The binder covers a mostly helical surface on an HTH IS21-type domain-containing protein from Bacillales. A short loop crosses this surface, with a mixed polar and hydrophobic patch on one side and a glutamate-rich helix bearing a tryptophan on the other. The binder is an antibody Fv with a heavy chain (HC) and a light chain (LC).

Target sequence: MEKLQLFVKVHQLKDQGFKVAAIVRKLSISRNTVYKYLGMTFEEASEWVIASQSRTKKLDAYHNLILGWL

Starting design: VH: QVQLQQPGTDLVKPGASVKLSCKASGYNIINSKMHWVKQRPGQGLEWIGNIYPRYDFINQNEKFKNKATLTVDKSSSTAYMHLSSLTSEDSAVYYCAITLSLALYWGQGTTLTVSS VL: DIVMTQSQKFMSTSVGDRVSVTCKASQNIGTILAWYQQKPGQSPKALIYSASNRASGVPDRFTGSGSGTDFTLTISDVQSEDLTEYFCEQRYGGISTFGGGTKLEIK

Backbone model:
């Protein structure tokens, strides 16, 4: 799963009222990863993903995900 | 347009505590992290911490964990920093700032003077 | 803690010159670095985010470069209003630290 898609899912579940432990189980990710994502804005997560990838491509594939979340 | 309003000055005695305010307007306060930064006269910038009001998530410089407490009143769009056990070392300009377009947009700062 | 080092506290330059301010991180922070300008008696103003992107309203003479541990703010065609102080900031991992600052002075 793409890191940005996972980030959005963490936030969506938290906004729906799921506790961290439930998010950990539902998405099969560590508690530390959930807390990391909950401490980020979408813009910060996008910066982090771009910084960790030596990419020449635009992030156009995530355009609809961004618009739907925002 | 985004504005961060801070009182210009505050004068307090050693040993007291103070609650510094930062009123946000022009955006929804839950959508950005609020940062607090200390600057002593003639010195650099020292990050105190931030709060992400959406989840009340706090990151804080370990140096300030027993000095500063960060809160947000969402209904008034006002961030607060409570400083305890004040000494002359706490005399500084204190800025609030938000993350906007992956950089900080800064308030005007509050000059805190701790003096007998 | 990630330590940000601006090795030159003061730099001399002249109007019209090209000057480069450096900032080193104690560990790899990718491109999660910002640059700020602070004039005396004023709050800091954002210049660069994500190492190389100009903030809104920042003149083209300000450019940022670098990644990993070594970062540079370059000011081309220095103007008199640019003779002030510059700070780098990292926010890797949600904790922020600032460099010690670099003051540009008239030569």
């Amino acid at each position: 799963m793409e890191k940005l898609q996972l980030f959005v899912k963490v936030h969506q579940l938290k906004d729906q009222g799921f506790k961290v432990a439930a998010i950990v189980r539902k998405l099969s990710i560590s508690r530390n990863t959930v807390y990391k994502y909950l401490g980020m804005t979408f813009e910060e997560a996008s910066e982090w993903v771009i910084a960790s990838q030596s990419r020449t491509k635009k992030l156009d594939a995530y355009h609809n995900l961004i618009l739907g979340w925002l | 347009q985004v504005q961060l309003q801070q009182p210009g000055t505050d004068l307090v005695k050693p040993g007291a505590s103070v609650k510094l305010s930062c009123k946000a307007s022009g955006y929804n306060i839950i959508n950005s992290k609020m940062h607090w930064v200390k600057q002593r006269p003639g010195q650099g910038l020292e990050w105190i911490g931030n709060i992400y009001p959406r989840y009340d998530f706090i990151n804080q410089n370990e140096k300030f964990k027993n000095k500063a407490t960060l809160t947000v009143d969402k209904s008034s769009s006002t961030a607060y920093m409570h400083l305890s056990s004040l000494t002359s070392e706490d005399s500084a300009v204190y800025y609030c700032a938000i993350t906007l377009s992956l950089a900080l947009y800064w308030g005007q700062g509050t000059t805190l003077t701790v003096s007998s | 803690d990630i330590v940000m080092t601006q090795s030159q506290k003061f730099m001399s330059t002249s109007v019209g010159d090209r000057v480069s301010v450096t900032c080193k991180a104690s560990q790899n922070i990718g491109t999660i670095l910002a640059w700020y300008q602070q004039k005396p008696g004023q709050s800091p103003k954002a210049l660069i985010y994500s190492a190389s992107n100009r903030a809104s309203g920042v003149p083209d003479r300000f450019t940022g470069s670098g990644s990993g541990t070594d970062f540079t703010l370059t000011i081309s065609d220095v103007q008199s209003e640019d003779l002030t102080e510059y700070f780098c900031e990292q926010r890797y991992g949600g904790i922020s630290t600032f460099g010690g600052g670099t003051k540009l002075e008239i030569k």

Numbering runs sequentially along each chain, rather than by an antibody scheme. Binder residues carry HC or LC, and all other residues are the target's. Nothing here is measured in a lab: every structure and every outcome is a computed prediction. Each variant is built on, and compared with, the best design so far, called the working design.

## Variant 1: HC 33 and 99

Q: What verdict would you give HC K33A with HC T99Q for predicted binding?

A: Strongly unfavourable; predicted binding falls a long way. HC K33, in CDR-H1, forms a salt bridge with target E44 and hydrogen-bonds to the G39 backbone, while HC T99, in CDR-H3, only grazes E44. The variant cannot be placed reliably, so its contacts are unknown. Alanine can make neither of the lysine's polar interactions, a plausible cause, though the edits are not separated. Both are dropped.

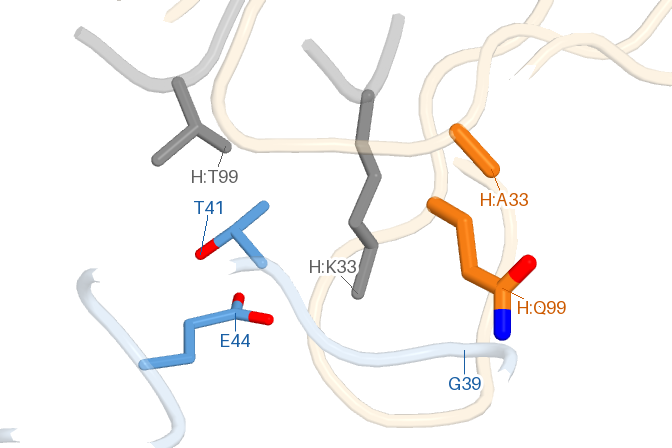
HC K33A and HC T99Q near target G39, T41 and E44, with old side chains gray, new ones orange and target residues blue. In every panel, a dashed line is a polar contact in that particular model; some don't hold up in repeat predictions, and the text doesn't count them.

## Variant 2: HC 52 and 57

Q: Is HC Y52N with HC F57L expected to enhance or reduce affinity?

A: It is expected to reduce it. Both rings belong to CDR-H2: HC Y52 lies over the target loop at G39, M40 and T41, and HC F57 rests against Y35 and G39. The variant's position on the target is uncertain. Shrinking both side chains together may leave too little surface against the loop. Neither edit is kept.

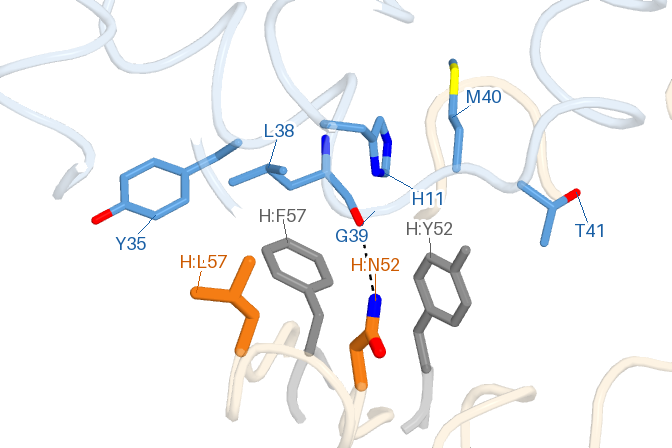
HC Y52N and HC F57L beside target Y35 and residues L38 to T41.

## Variant 3: HC 52 and 99

Q: I only have budget for variants predicted to improve binding. Does HC Y52V with HC T99N qualify?

A: It doesn't; predicted binding is about flat. HC V52 still touches G39 but cannot reach M40 or T41. HC N99 gains a hydrogen bond to E44, while HC K33 loses its packing against that residue. Gains and losses may cancel, and a ring at HC 52 appears not to be essential. The working design stays.

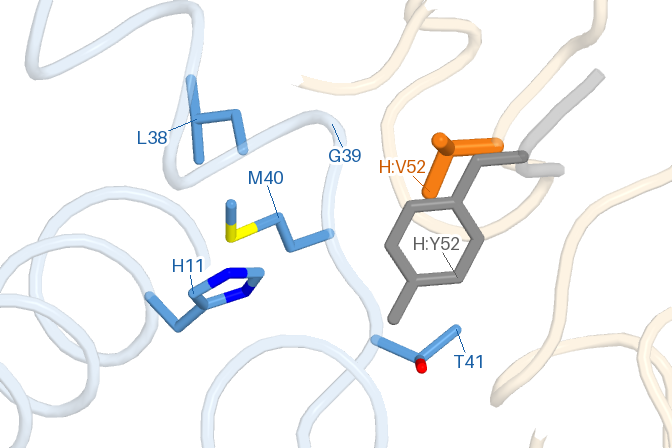
HC Y52V next to target G39, M40 and T41.

## Variant 4: HC 52 and 57

Q: Is predicted binding gained or reduced with HC Y52W and HC F57L?

A: Neither; it is essentially unchanged. HC W52 keeps the tyrosine's loop contacts and extends to H11. HC L57 loses Y35 and only brushes L38 and G39. The same leucine fares worse in variant 2, which suggests that its partner at HC 52 matters, with a large ring perhaps making up for the lost packing. The pair is set aside.

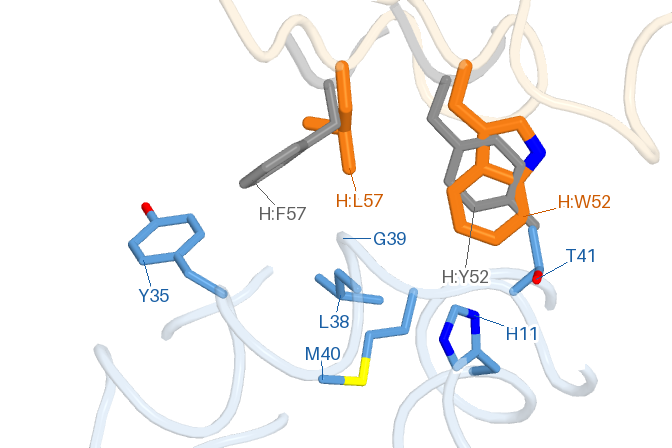
HC Y52W and HC F57L among target H11, Y35, L38, G39, M40 and T41.

## Variant 5: HC 55 and 57

Q: Hypothetically, would HC Y55S with HC F57Y make this a worse or better binder?

A: Neither, by prediction. HC Y55, in CDR-H2, hydrogen-bonds to H11 and D15 and leans on H11, K14 and L38. HC S55 gives up those bonds but stays against L38, bonding to its backbone and using its own backbone to bond to K14. HC Y57 adds L38 to the phenylalanine's contacts. The new interactions may stand in for the old ones. Neither edit goes forward.

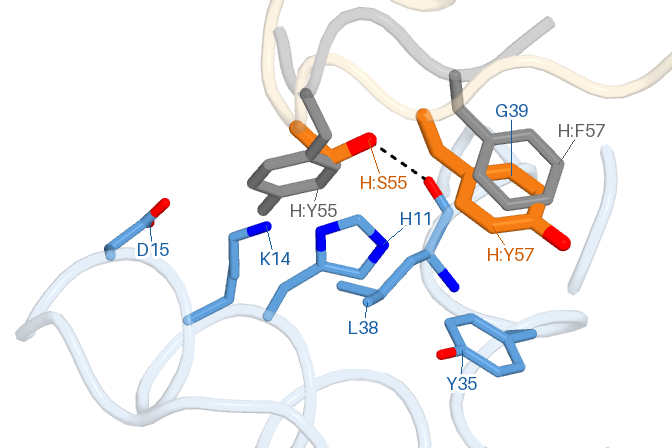
HC Y55S and HC F57Y near target H11, K14, D15, Y35 and L38.

## Variant 6: HC 52 and 102

Q: What is the predicted verdict on HC Y52R with HC L102R?

A: Neutral; modelled binding hardly moves. HC R52 trades loop packing for hydrogen bonds to H11 and the backbones of L38 and M40, while HC Y55 loses its bond to H11. In CDR-H3, HC L102 lies against E43, E44 and E47; arginine there forms salt bridges with E43 and E47 but leaves E44. Positive charge suits these glutamates, yet exposed salt bridges often repay little more than the cost of shedding water. The working design is unchanged.

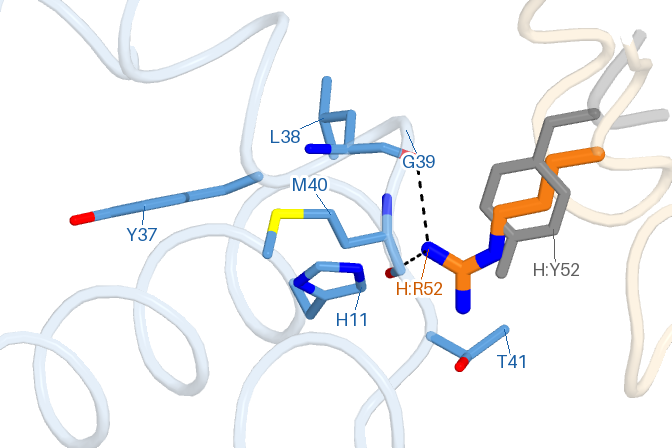
HC Y52R beside target H11, L38, G39 and M40.

## Variant 7: LC 33

Q: Is LC L33N expected to be affinity-enhancing or affinity-reducing?

A: It is expected to be neither. This CDR-L1 position makes no lasting target contact with either side chain. Elsewhere, LC Y92 gains a hydrogen bond to W48, while HC K33 loses packing with E44 and HC Y52 with G39. These indirect shifts seem to balance, and the leucine stays.

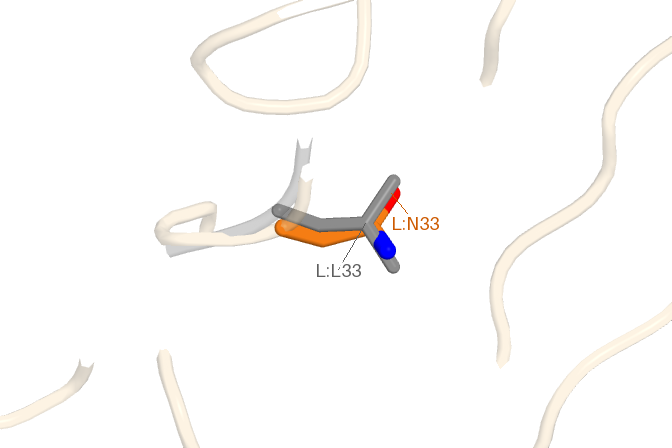
LC L33N, with no target residue near enough to be drawn.

## Variant 8: HC 57 and LC 92

Q: If only predicted improvements earn a place in the budget, does HC F57H with LC Y92W qualify?

A: It qualifies; predicted binding goes up. HC H57 replaces packing against Y35 with a hydrogen bond to its backbone, and sits against L38 and G39. In CDR-L3, LC W92 keeps the tyrosine's contact with W48 and spreads to A51 and R55. A polar ring beside exposed backbone and a broader ring along the helix both make chemical sense, but their shares of the gain are unknown. Both enter the working design.

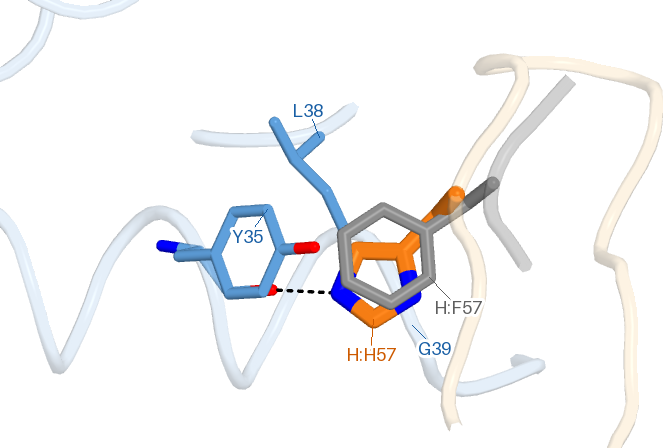
HC F57H against target Y35, L38 and G39.

## Variant 9: LC 28

Q: Is modelled binding gained or reduced with LC N28G?

A: Neither; it stays about level. LC N28, in CDR-L1, touches target R55, and glycine loses that contact. A salt bridge between HC R54 and D15 also disappears. Both interactions appear to contribute little, and the edit is not adopted.

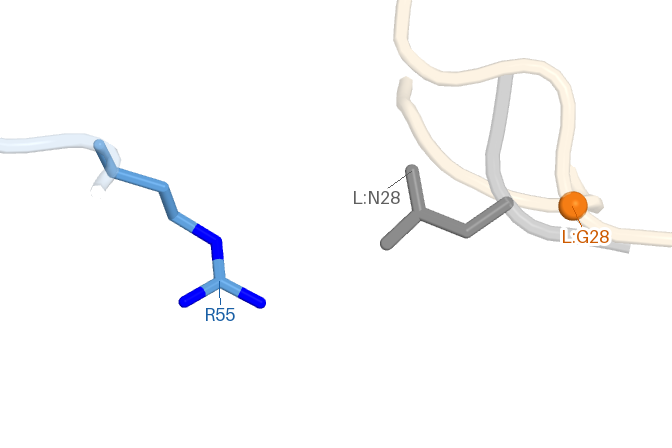
LC N28G near target R55.

## Variant 10: HC 55

Q: Would HC Y55R be predicted to make the binder worse or better?

A: Much worse. The tyrosine nestles among H11, K14, D15 and L38, hydrogen-bonding to H11 and D15, whereas the arginine variant has no dependable modelled placement. Serine is tolerated here in variant 5, alongside another edit, so losing the ring may not be the whole explanation. A long, positive side chain may fit poorly near target K14, even with D15 close by. The tyrosine stays.

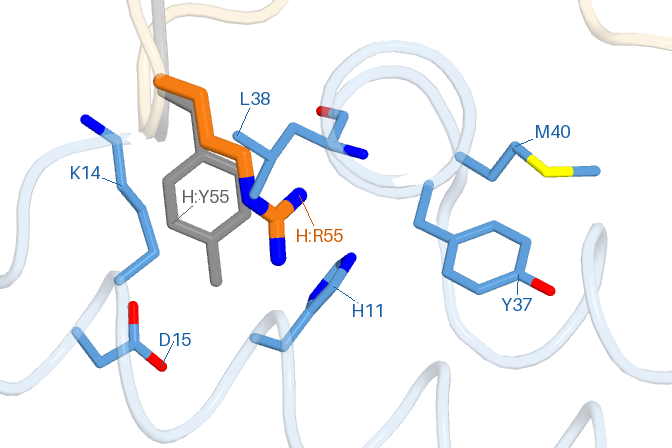
HC Y55R, laid onto the earlier design's pose, near target H11, K14, D15 and L38.

## Variant 11: LC 93

Q: What verdict would you give LC G93L for predicted binding?

A: Favourable; predicted binding rises. The glycine in CDR-L3 has no lasting contact with the target, while leucine reaches K36, M40 and W48. Methionine, tryptophan and the hydrocarbon stem of lysine offer a greasy surface, so the gain probably comes from covering a hydrophobic patch that was unused. This single edit joins the working design.

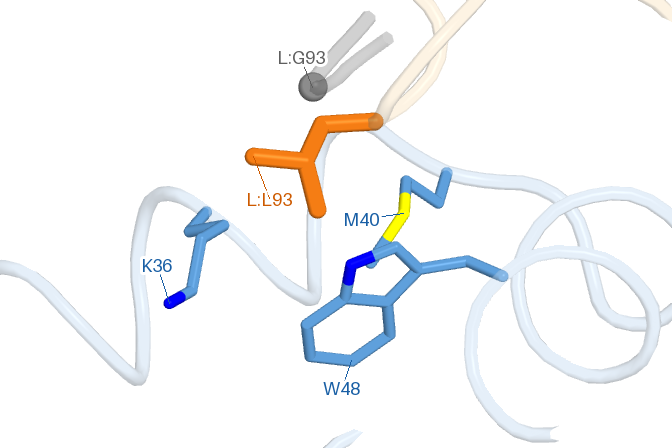
LC G93L with target K36, M40 and W48.

## Variant 12: LC 32

Q: Is LC I32L expected to raise or lower affinity?

A: It is expected to do neither. Isoleucine and leucine at this CDR-L1 position both lie against E47, W48 and A51. They match in size and hydrophobicity, and the helix seems indifferent to where they branch. The isoleucine is retained.

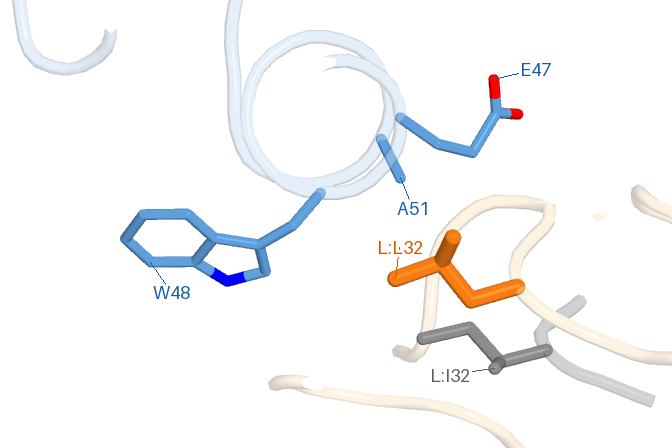
LC I32L against target E47, W48 and A51.

## Variant 13: HC 59 and 99

Q: My budget covers only predicted gains. Does HC N59D with HC T99Q qualify?

A: It does; modelled binding improves. HC 59, in CDR-H2, only skims G39 before and after, so contacts reveal no role for the aspartate. HC Q99 hydrogen-bonds to E44, which the shorter threonine scarcely reaches, while LC R91 loses its salt bridge to E44. The new bond may help, but neither edit is tested alone, and the asparagine in variant 3 also bonds to E44 without a net gain. Glutamine's presence here does strengthen the suspicion that HC K33A causes the fall in variant 1. Both edits are carried forward.

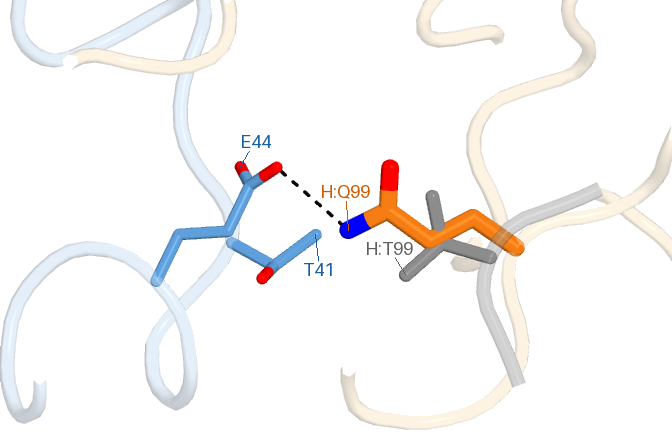
HC T99Q near target T41 and E44.

## Variant 14: HC 102

Q: Is predicted binding gained or reduced with HC L102D?

A: Reduced. The leucine now rests against E43 and E44; aspartate keeps only E43 and puts a negative charge beside it. HC K33 loses contact with T41, and HC Y52 with M40 and T41. A new hydrogen bond from LC T31 to E47 and the restored LC R91 salt bridge to E44 do not make up the difference. Repulsion is the likely cause, consistent with arginine being tolerated in variant 6. The edit is dropped.

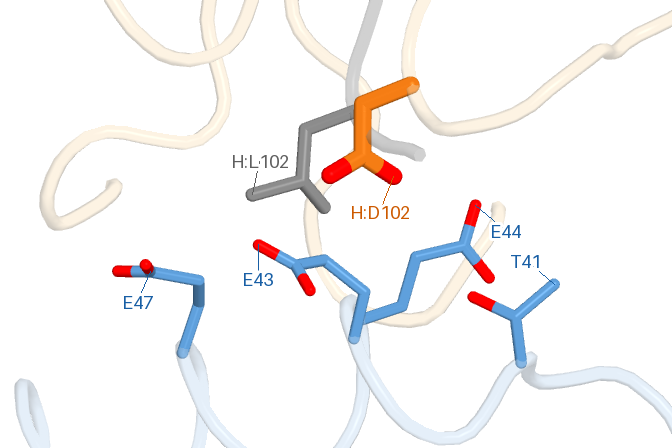
HC L102D beside target T41, E43, E44 and E47.

## Variant 15: HC 57 and LC 50

Q: Hypothetically, would HC H57Y with LC S50H make binding worse or better?

A: Far worse, by prediction. HC Y57 touches G39 but loses the histidine's contacts with Y35 and L38. In CDR-L2, LC H50 keeps the serine's hydrogen bond to E47 and also presses against that residue. Meanwhile, LC I32 loses W48 and LC L93 loses K36. Tyrosine at HC 57 is tolerated in variant 5, so the bulkier LC H50 may be displacing the helix, though the backgrounds differ and neither edit is isolated. Both are discarded.

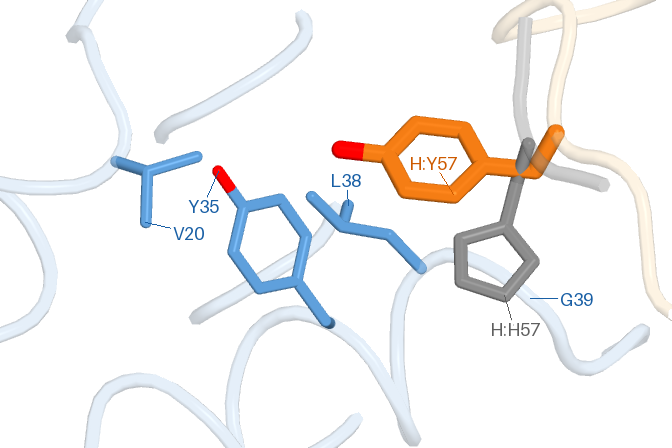
HC H57Y near target Y35, L38 and G39.

## What the target wants

The best design overall is variant 13, which carries HC F57H, HC N59D, HC T99Q, LC Y92W and LC G93L. It is predicted to bind far better than the starting design, with a confidently modelled interface.

Final design: VH: QVQLQQPGTDLVKPGASVKLSCKASGYNIINSKMHWVKQRPGQGLEWIGNIYPRYDHIDQNEKFKNKATLTVDKSSSTAYMHLSSLTSEDSAVYYCAIQLSLALYWGQGTTLTVSS VL: DIVMTQSQKFMSTSVGDRVSVTCKASQNIGTILAWYQQKPGQSPKALIYSASNRASGVPDRFTGSGSGTDFTLTISDVQSEDLTEYFCEQRWLGISTFGGGTKLEIK

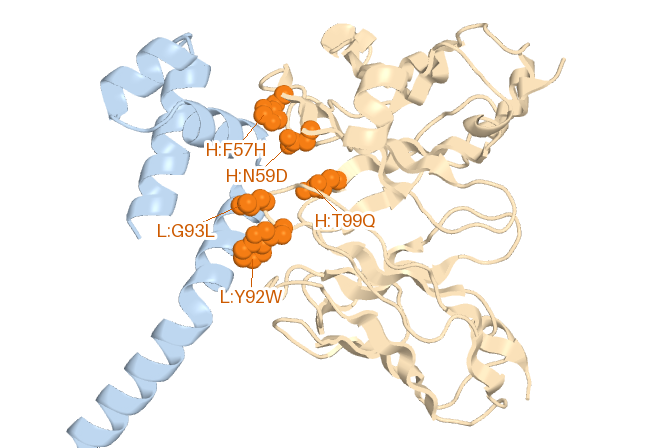
The whole final complex, with the target pale blue, the binder pale orange and side chains that differ from the start as orange spheres.

The predictions favor hydrophobic coverage around target W48: an aliphatic side chain at LC 32, tryptophan at LC 92 and leucine at LC 93, which also reaches K36 and M40. That leucine is the only gain traced to a single edit. Along the acidic stretch, they favor lysine at HC 33 and glutamine at HC 99 facing E44, leucine at HC 102, and a small hydrogen-bonding serine at LC 50 facing E47.

Across the loop and neighbouring helices, the favored design places rings at HC 52 and HC 57 around G39, and tyrosine at HC 55 against H11 and D15. Some paired replacements are tolerated at these positions, so the exact side chains look less fixed.

The predictions argue most directly against negative charge at HC 102 and arginine at HC 55. On evidence from paired edits, they also discourage removing the HC 33 lysine, shrinking HC 52 and HC 57 together, and enlarging LC 50.